# An antibody Fv against a DjlA N-terminal domain-containing protein

The target was a co-chaperone DjlA N-terminal domain-containing protein from Bacillota.

Target sequence: MFLNMLNERESKDFLELALIAMNINGIIKESEKAVFQTYKMETGLQDYELVGKDYNQLVTVFQASTKKVKKAIIIELAGVLDADEEVDENERKWIEKLGIDWGFRNTEIRKMVRWVEDFNDLLKEGYEYINNR

Starting Fv, numbered sequentially along each chain: VH: EVQLQESGPSLVKPSQTLSLTCSVTGDSVTSTYWSWIRKFPGNKLEYMGYIKKSGSAEYHPSLKSRISITRDTSKNQYYLQLNSVTTEDTATYYCARNSFEYWGQGTSVTVSS VL: DIVLTQSPATLSVTPGDSVSLSCRASQSVLIFLHWYQQKSHESPRLLIKYVSTRESGIPSRFSGSGSGTDFTLSINSVETEDFGMYFCQQSLEEPATFGGGTKLEIK

Here is the predicted structure of the unmutated complex.
């Protein structure tokens, strides 16, 4: 959705970070795999071979990115974690730590995550209108 | 601190159902994903499946036809049922929190006549 | 299923030796490779997650390296408490799978 705000290097590093986010609970789910393929399409990185950068490397390289880019990343990561079930406590703590490491206040991060959850609820309601009546 | 404890029979006859309980303290069975893993004689570990925050479960494909993982949120427990057991189901059974940072002590189960 | 092959099956050492344990995956698991220790009559204990990140409370003599298909757990200056089984595990693809283990035993 907002990945067009990232340059090519940021987009590659975002894909690496997204895989880590999806693996927080030790299992990558099919709904998350589907969202990840959408990320590859949005960034034009269908042929990019993931190299397996770790969390600390990725957090560090994004320190130089704009606040706008960092917010877009937090919103997109919250979206993949909300894909098949609500964001659990481990996932919330992970996103909050990421945002704190990038200099955001906890209240700003919580608002972004809540916005993603509300957006997905509205999208679900839209599908219910289409599919039922 | 999160603690997990398995309980159930140590001996089950072939063709019967193996039923195990995992009792969780220090966390809620609804807070995250909770898993069952088993270790066969010869030290082979096999991931069996997990129960989601919602209460639905996902299973290893080879076990899907005969496994069930459920929970009781009021007791803070989750359960393994394995139907139609054979001697090849003889193993030590572990419950574990999803990221596998917390494991139960394990319970040894022998399937024998 | 992704097969993880650990070698050697058994490694006999004297306390104070430094050792390396190998885990090879049948296809790339990127960085989604984890290491566990299991001592006799105990449950598995997570040592290292994501190739190289030590779990809280794990001594610095344990370290991990590798990527893709080839991974190594290193123990610098083995202590008597380190003897036991070591397993690798991948979390990239369902079902999650474990290696066959390496037994670290006293010479």
């Amino acid at each position: 959705m907002f990945l067009n705000m990232l340059n090519e290097r940021e987009s590659k590093d975002f894909l690496e970070l997204a895989l880590i986010a999806m693996n927080i609970n030790g299992i990558i789910k099919e709904s998350e795999k589907a969202v990840f393929q959408t990320y590859k399409m949005e960034t034009g990185l269908q042929d990019y071979e993931l190299v397996g950068k770790d969390y600390n490397q990725l957090v560090t390289v994004f320190q130089a990115s704009t606040k706008k880019v960092k917010k877009a990343i937090i919103i997109e990561l919250a979206g993949v974690l909300d894909a098949d079930e609500e964001v659990d406590e481990n996932e919330r703590k992970w996103i909050e730590k990421l945002g704190i490491d990038w200099g955001f206040r906890n209240t700003e991060i919580r608002k972004m995550v809540r916005w993603v959850e509300d957006f997905n609820d509205l999208l679900k309601e839209g599908y219910e209108y289409i599919n039922n009546r | 601190e999160v603690q997990l404890q398995e309980s159930g029979p140590s001996l089950v006859k072939p063709s019967q159902t193996l039923s195990l309980t995992c009792s969780v303290t220090g966390d809620s069975v609804t807070s995250t994903y909770w898993s069952w893993i088993r270790k066969f004689p010869g030290n082979k570990l096999e991931y069996m499946g997990y129960i989601k925050k919602s209460g639905s479960a996902e299973y290893h494909p080879s076990l899907k036809s005969r496994i069930s993982i459920t929970r009781d949120t009021s007791k803070n427990q989750y359960y393994l049922q394995l139907n139609s057991v054979t001697t090849e189901d003889t193993a030590t059974y572990y419950c574990a929190r999803n990221s596998f940072e917390y494991w139960g002590q394990g319970t040894s189960v022998t399937v024998s006549s | 299923d992704i097969v993880l092959t650990q070698s050697p099956a058994t490694l006999s050492v004297t306390p104070g030796d430094s050792v390396s344990l190998s885990c090879r995956a049948s296809q790339s698991v990127l960085i989604f490779l984890h290491w566990y220790q299991q001592k006799s009559h105990e449950s598995p204990r997570l040592l290292i997650k994501y190739v190289s990140t030590r779990e809280s409370g794990i001594p610095s003599r344990f370290s991990g390296s590798g990527s893709g298909t080839d991974f190594t757990l290193s123990i610098n200056s083995v202590e008597t408490e380190d003897f036991g089984m070591y397993f690798c595990q991948q979390s990239l693809e369902e079902p999650a799978t474990f290696g066959g283990g390496t037994k670290l035993e006293i010479k």

All structures and binding outcomes here came from computation, and none was measured.

## The light chain near target Asn23 and Ile27

In step 1, VL A96L was predicted to make the Fv bind much more strongly, and it entered the working design. Ala96, in CDR3, had no steady target contact, and leucine only grazed target Gly26 and Ile27, while VL Glu94 lost its packing on Ile27. The larger side chain may have filled spare room, but such light contacts did not explain so large a gain.

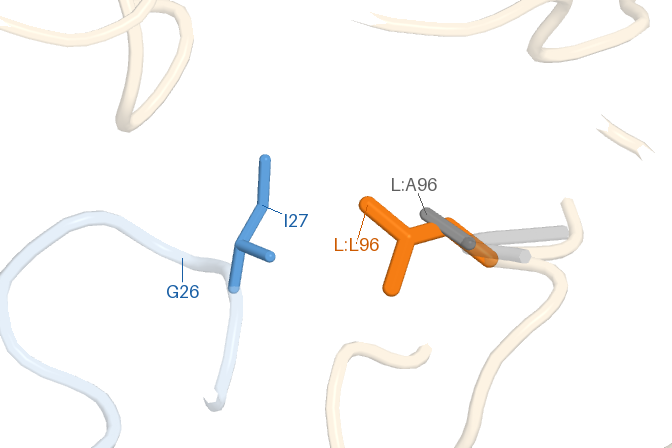
VL A96L beside target Gly26 and Ile27, with the old side chain gray, the new one orange and target residues blue. The close-ups each come from a single predicted structure, whose polar contacts are dashed; a bond that most other predictions lack is treated as absent in the text.

Step 2, VL F32N, placed far below the working design in predicted binding. Phe32, in CDR1, had packed against target Leu19, Ile20 and Asn23 on a helix. The variant could not be docked with confidence, suggesting that a small polar amide could not replace the ring on this largely hydrophobic patch.

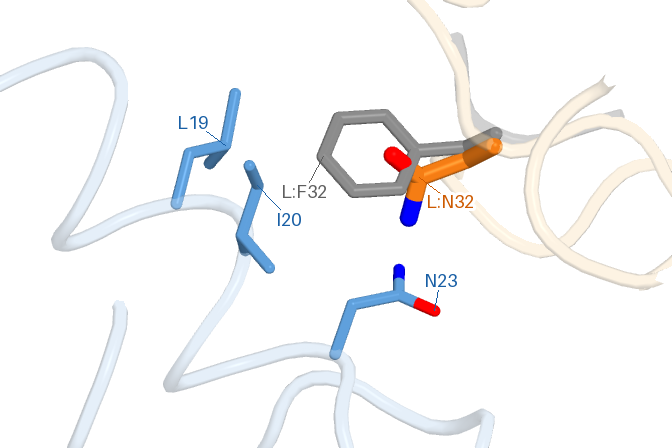
VL F32N laid onto the earlier design's pose, with target Leu19, Ile20 and Asn23.

## The heavy-chain loops

For step 3, VH Y33L/K53R, the computed result was a gain, and both mutations were kept. In CDR1, Tyr33 had hydrogen-bonded to target Lys29 and Glu85 and packed on Lys29; leucine instead lay against Ile27, a natural hydrophobic partner. In CDR2, Arg53 retained lysine's contacts with target Glu85 and the Glu86 backbone. It gave up a salt bridge to Glu91, but added packing on Asp88 and a backbone hydrogen bond to Glu85, and avoided lysine's close approach to the positive Lys29. This step alone could not separate the two mutations.

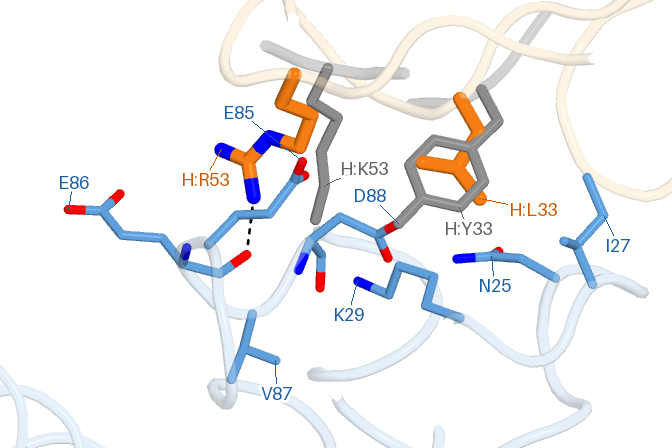
VH Y33L/K53R with target Ile27, Lys29 and Glu85 to Asp88.

Step 4, VH N98A, was a keeper, modelled as binding better. This CDR3 position lost its hydrogen bond to target Asn25 but still packed against it. VH Phe100 gained contact with target Gly26, and VH Arg53 formed a salt bridge to target Glu86. A smaller side chain may have let the loop settle closer.

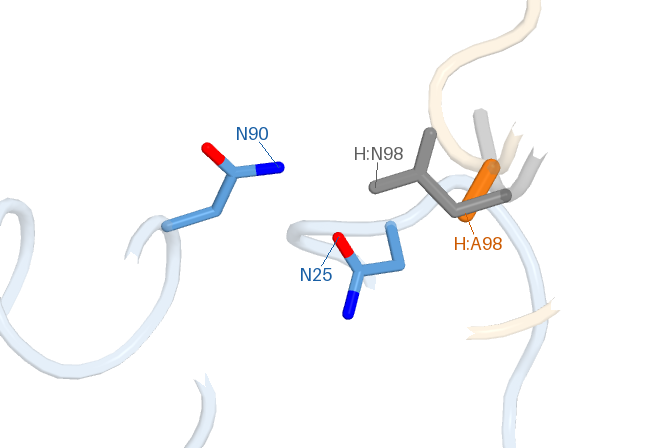
VH N98A with target Asn25 and Asn90.

In step 5, the reversion VH R53K preserved predicted binding, and arginine stayed. Lysine lost the salt bridge and packing with target Glu86 but kept the hydrogen bonds to Glu85 and the Glu86 backbone. Either positive side chain seemed to suit this acidic loop, which pointed to Y33L as the likelier source of the gain in step 3.

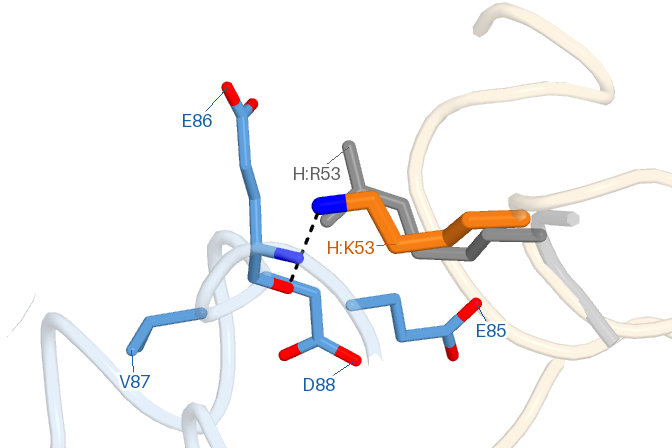
VH R53K with target Glu85, Glu86, Val87 and Asp88.

With VH Y50M introduced in step 6, computed affinity held steady, and tyrosine was retained. Both side chains packed on target Ile27 from CDR2, amid some reshuffling of neighbouring contacts. Hydrophobic cover apparently mattered more here than the ring or its hydroxyl.

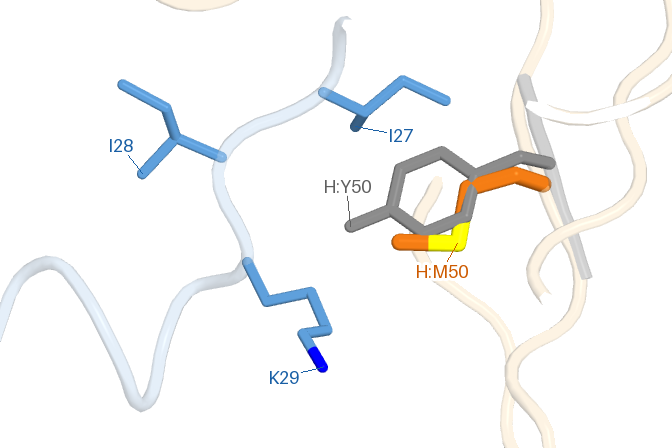
VH Y50M with target Ile27, Ile28 and Lys29.

Step 7, VH L33P, was expected to weaken binding and was dropped. Leucine by now packed on target Ile27 and Lys29, whereas proline touched Ile27 and Asn25. VH Thr32 also lost its hydrogen bond to target Asp88, and VH Phe100 left Ile27. Proline's short reach and constrained backbone may both have contributed.

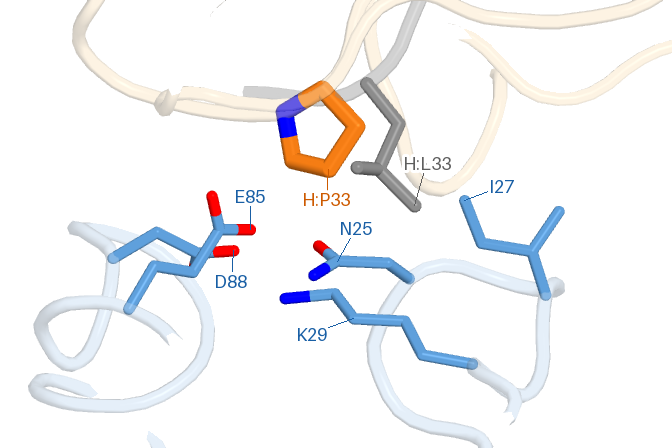
VH L33P with target Asn25, Ile27, Lys29, Glu85 and Asp88.

## Light-chain CDR1 and CDR3

Step 8, VL F32W, ranked far below the working design in modelled binding. Tryptophan touched the same target residues as phenylalanine: Leu19, Ile20 and Asn23. However, VL Ile31 came off Ile20, and VL Tyr50 stopped packing on Asn23. The larger ring probably pushed its neighbours away from the helix.

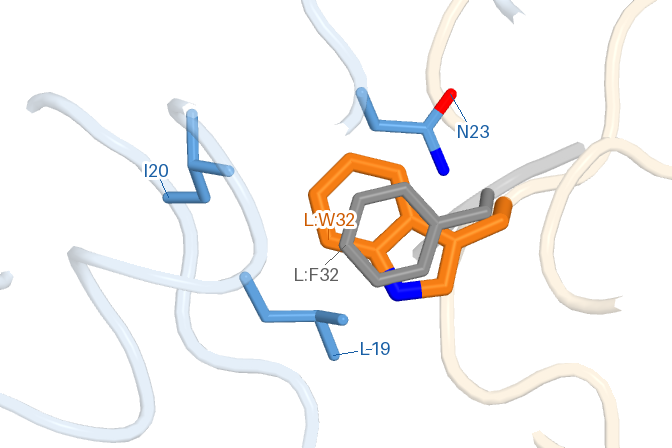
VL F32W with target Leu19, Ile20 and Asn23.

Step 9, VL E94Q, gave a predicted gain and joined the working design. Glu94, in CDR3, had formed a salt bridge with target Lys33 but also sat near the negative Glu30. Neutral glutamine gave up both interactions and hydrogen-bonded to the target Ile28 backbone. Relief from repulsion, together with the new bond, plausibly outweighed the lost bridge, even though VH Glu58 now lay against target Glu30.

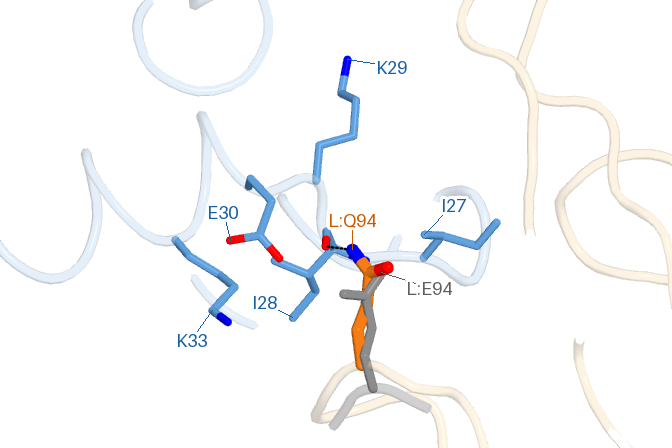
VL E94Q with target Ile27 to Glu30 and Lys33.

## The heavy-chain surface and its rim

Step 10, VH S31L, brought no computed gain or loss and was not kept. Serine and leucine alike only brushed target Asp88, so this CDR1 position seemed too peripheral for extra bulk to help.

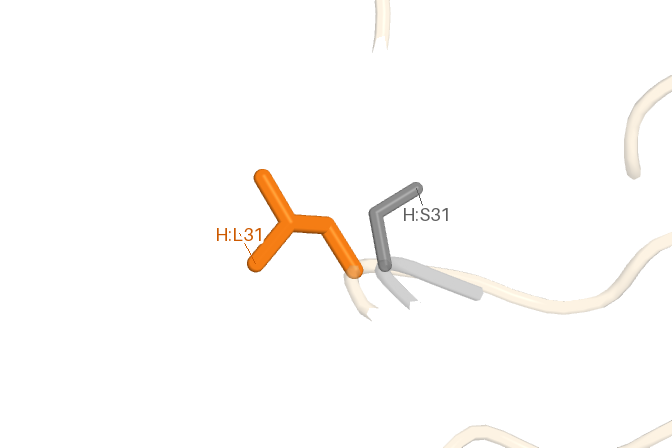
VH S31L, with no target residue close enough to be drawn.

VH A98S, in step 11, left predicted binding intact, and alanine remained. Serine packed on target Asn25 as alanine had, without adding a hydrogen bond. Since both fared better than asparagine, small size looked like the useful property.

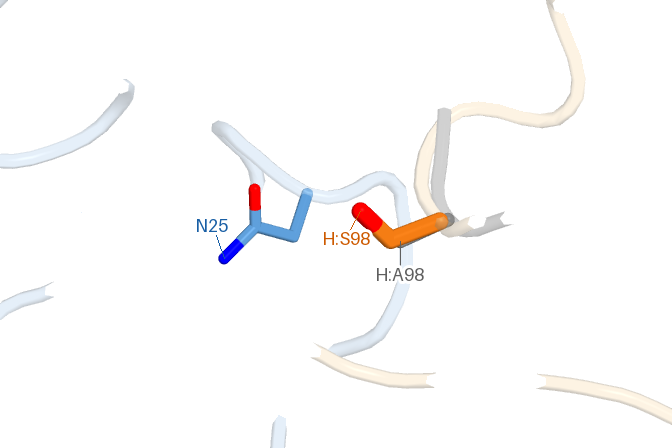
VH A98S with target Asn25.

When step 12 introduced VH Y50W, modelled affinity fell sharply, and the mutation was discarded. Tryptophan packed on target Ile27 and Lys29, as tyrosine did in the working design, but VH Leu33 lost Lys29. Small contact gains elsewhere left the size of the loss unexplained. Given that methionine had been tolerated, the bulky, rigid double ring may have crowded the site.

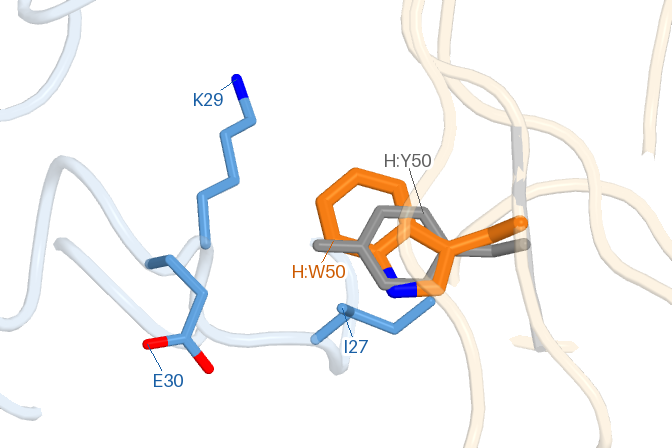
VH Y50W with target Ile27, Lys29 and Glu30.

With VH S54K in step 13, the Fv was predicted to bind about as strongly, so serine stayed. The CDR2 backbone hydrogen bond to target Glu85 survived. Lysine added packing on Glu85 but approached the positive target Lys124, and these effects may have cancelled.

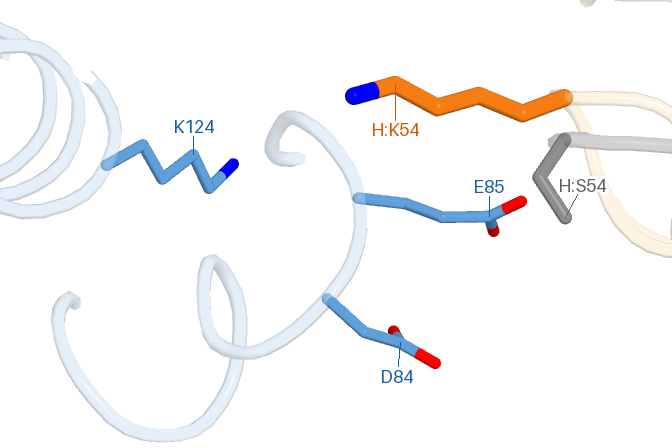
VH S54K with target Asp84, Glu85 and Lys124.

## Around target Asn23 and the acidic loop

Step 14, VL Y50I, came out level with the working design in computed binding and was not adopted. Tyr50, in CDR2, had packed on target Asn23 and hydrogen-bonded to its backbone, while isoleucine made no lasting contact. Those interactions evidently added little.

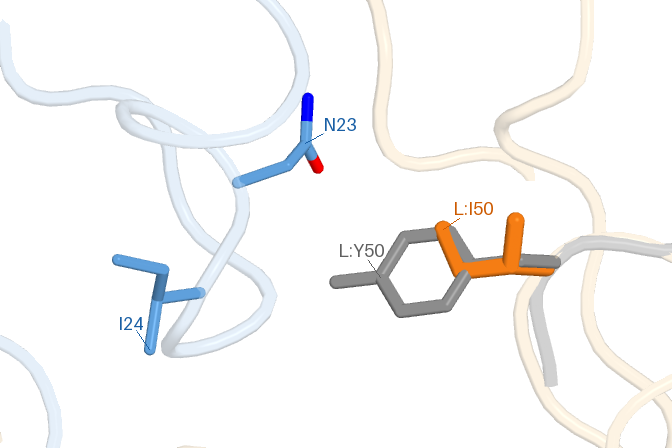
VL Y50I with target Asn23 and Ile24.

For step 15, VL F32L, the prediction was a loss, so phenylalanine remained. Leucine kept target Leu19 and Asn23 but missed Ile20. VL Ile31 also lost Ile20, and VH Ser99 lost its hydrogen bond to the target Ile24 backbone. The penalty was milder than with asparagine or tryptophan, suggesting that leucine had suitable chemistry but filled the space incompletely.

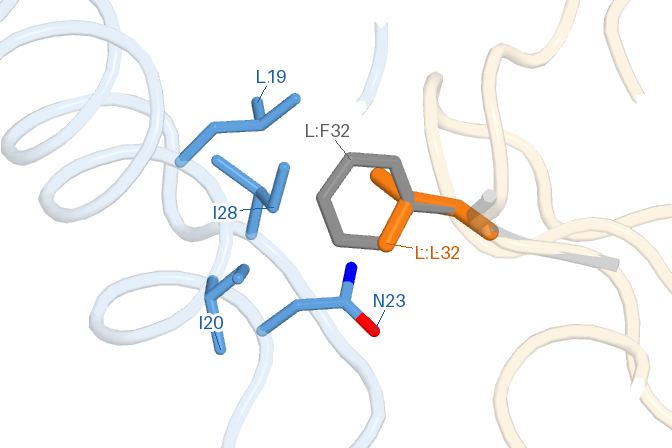
VL F32L with target Leu19, Ile20, Asn23 and Ile28.

Step 16, VH R53F/VL S91R, was modelled as binding far worse and was dropped. Phe53 still packed on target Glu86 and Asp88 but lost the hydrogen bonds to the acidic loop. In VL CDR3, Arg91 kept contact with target Gly26 but lost serine's side-chain and backbone hydrogen bonds to Asn23. VL Ile31 and Tyr50 also lost packing on target Ile20 and Asn23, respectively. Either mutation, or both, could have been responsible.

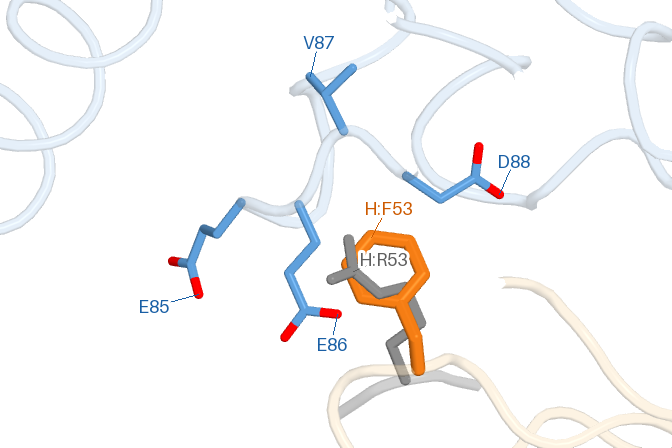
VH R53F with target Glu85, Glu86, Val87 and Asp88.

## What the predictions favored

The best design carried VH Y33L/K53R/N98A and VL E94Q/A96L. It had a confidently modelled interface and was predicted to bind far better than the starting Fv.

Final sequence: VH: EVQLQESGPSLVKPSQTLSLTCSVTGDSVTSTLWSWIRKFPGNKLEYMGYIKRSGSAEYHPSLKSRISITRDTSKNQYYLQLNSVTTEDTATYYCARASFEYWGQGTSVTVSS VL: DIVLTQSPATLSVTPGDSVSLSCRASQSVLIFLHWYQQKSHESPRLLIKYVSTRESGIPSRFSGSGSGTDFTLSINSVETEDFGMYFCQQSLEQPLTFGGGTKLEIK

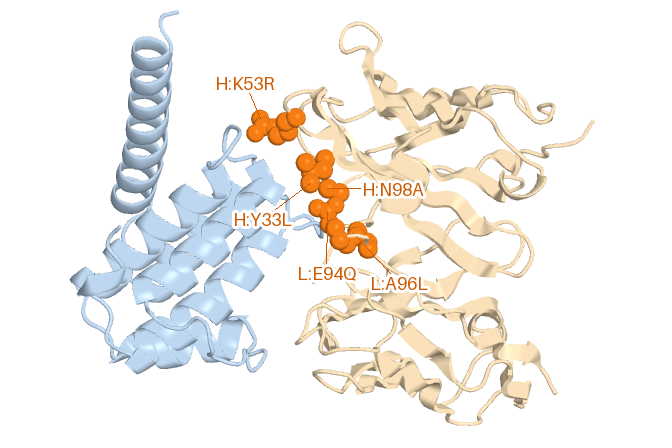
The final complex, with the target pale blue, the binder pale orange and side chains that differ from the start as orange spheres.

On the target helix bearing Leu19, Ile20 and Asn23, the predictions favored phenylalanine at VL 32 over smaller, larger or polar replacements. Around target Ile27, they favored moderate hydrophobic bulk: leucine at VL 96 and VH 33, and tyrosine or methionine at VH 50. They preferred alanine or serine at VH 98 beside target Asn25, and neutral glutamine at VL 94 near target Glu30.

Against the target's acidic loop, arginine and lysine served equally at VH 53. Keeping that positive residue and the hydrogen-bonding VL Ser91 looked prudent, although their joint replacement left their separate roles unresolved. VH 31, VH 54 and VL 50 tolerated the substitutions tried. The clearest things to avoid were asparagine or tryptophan at VL 32, tryptophan at VH 50 and proline at VH 33.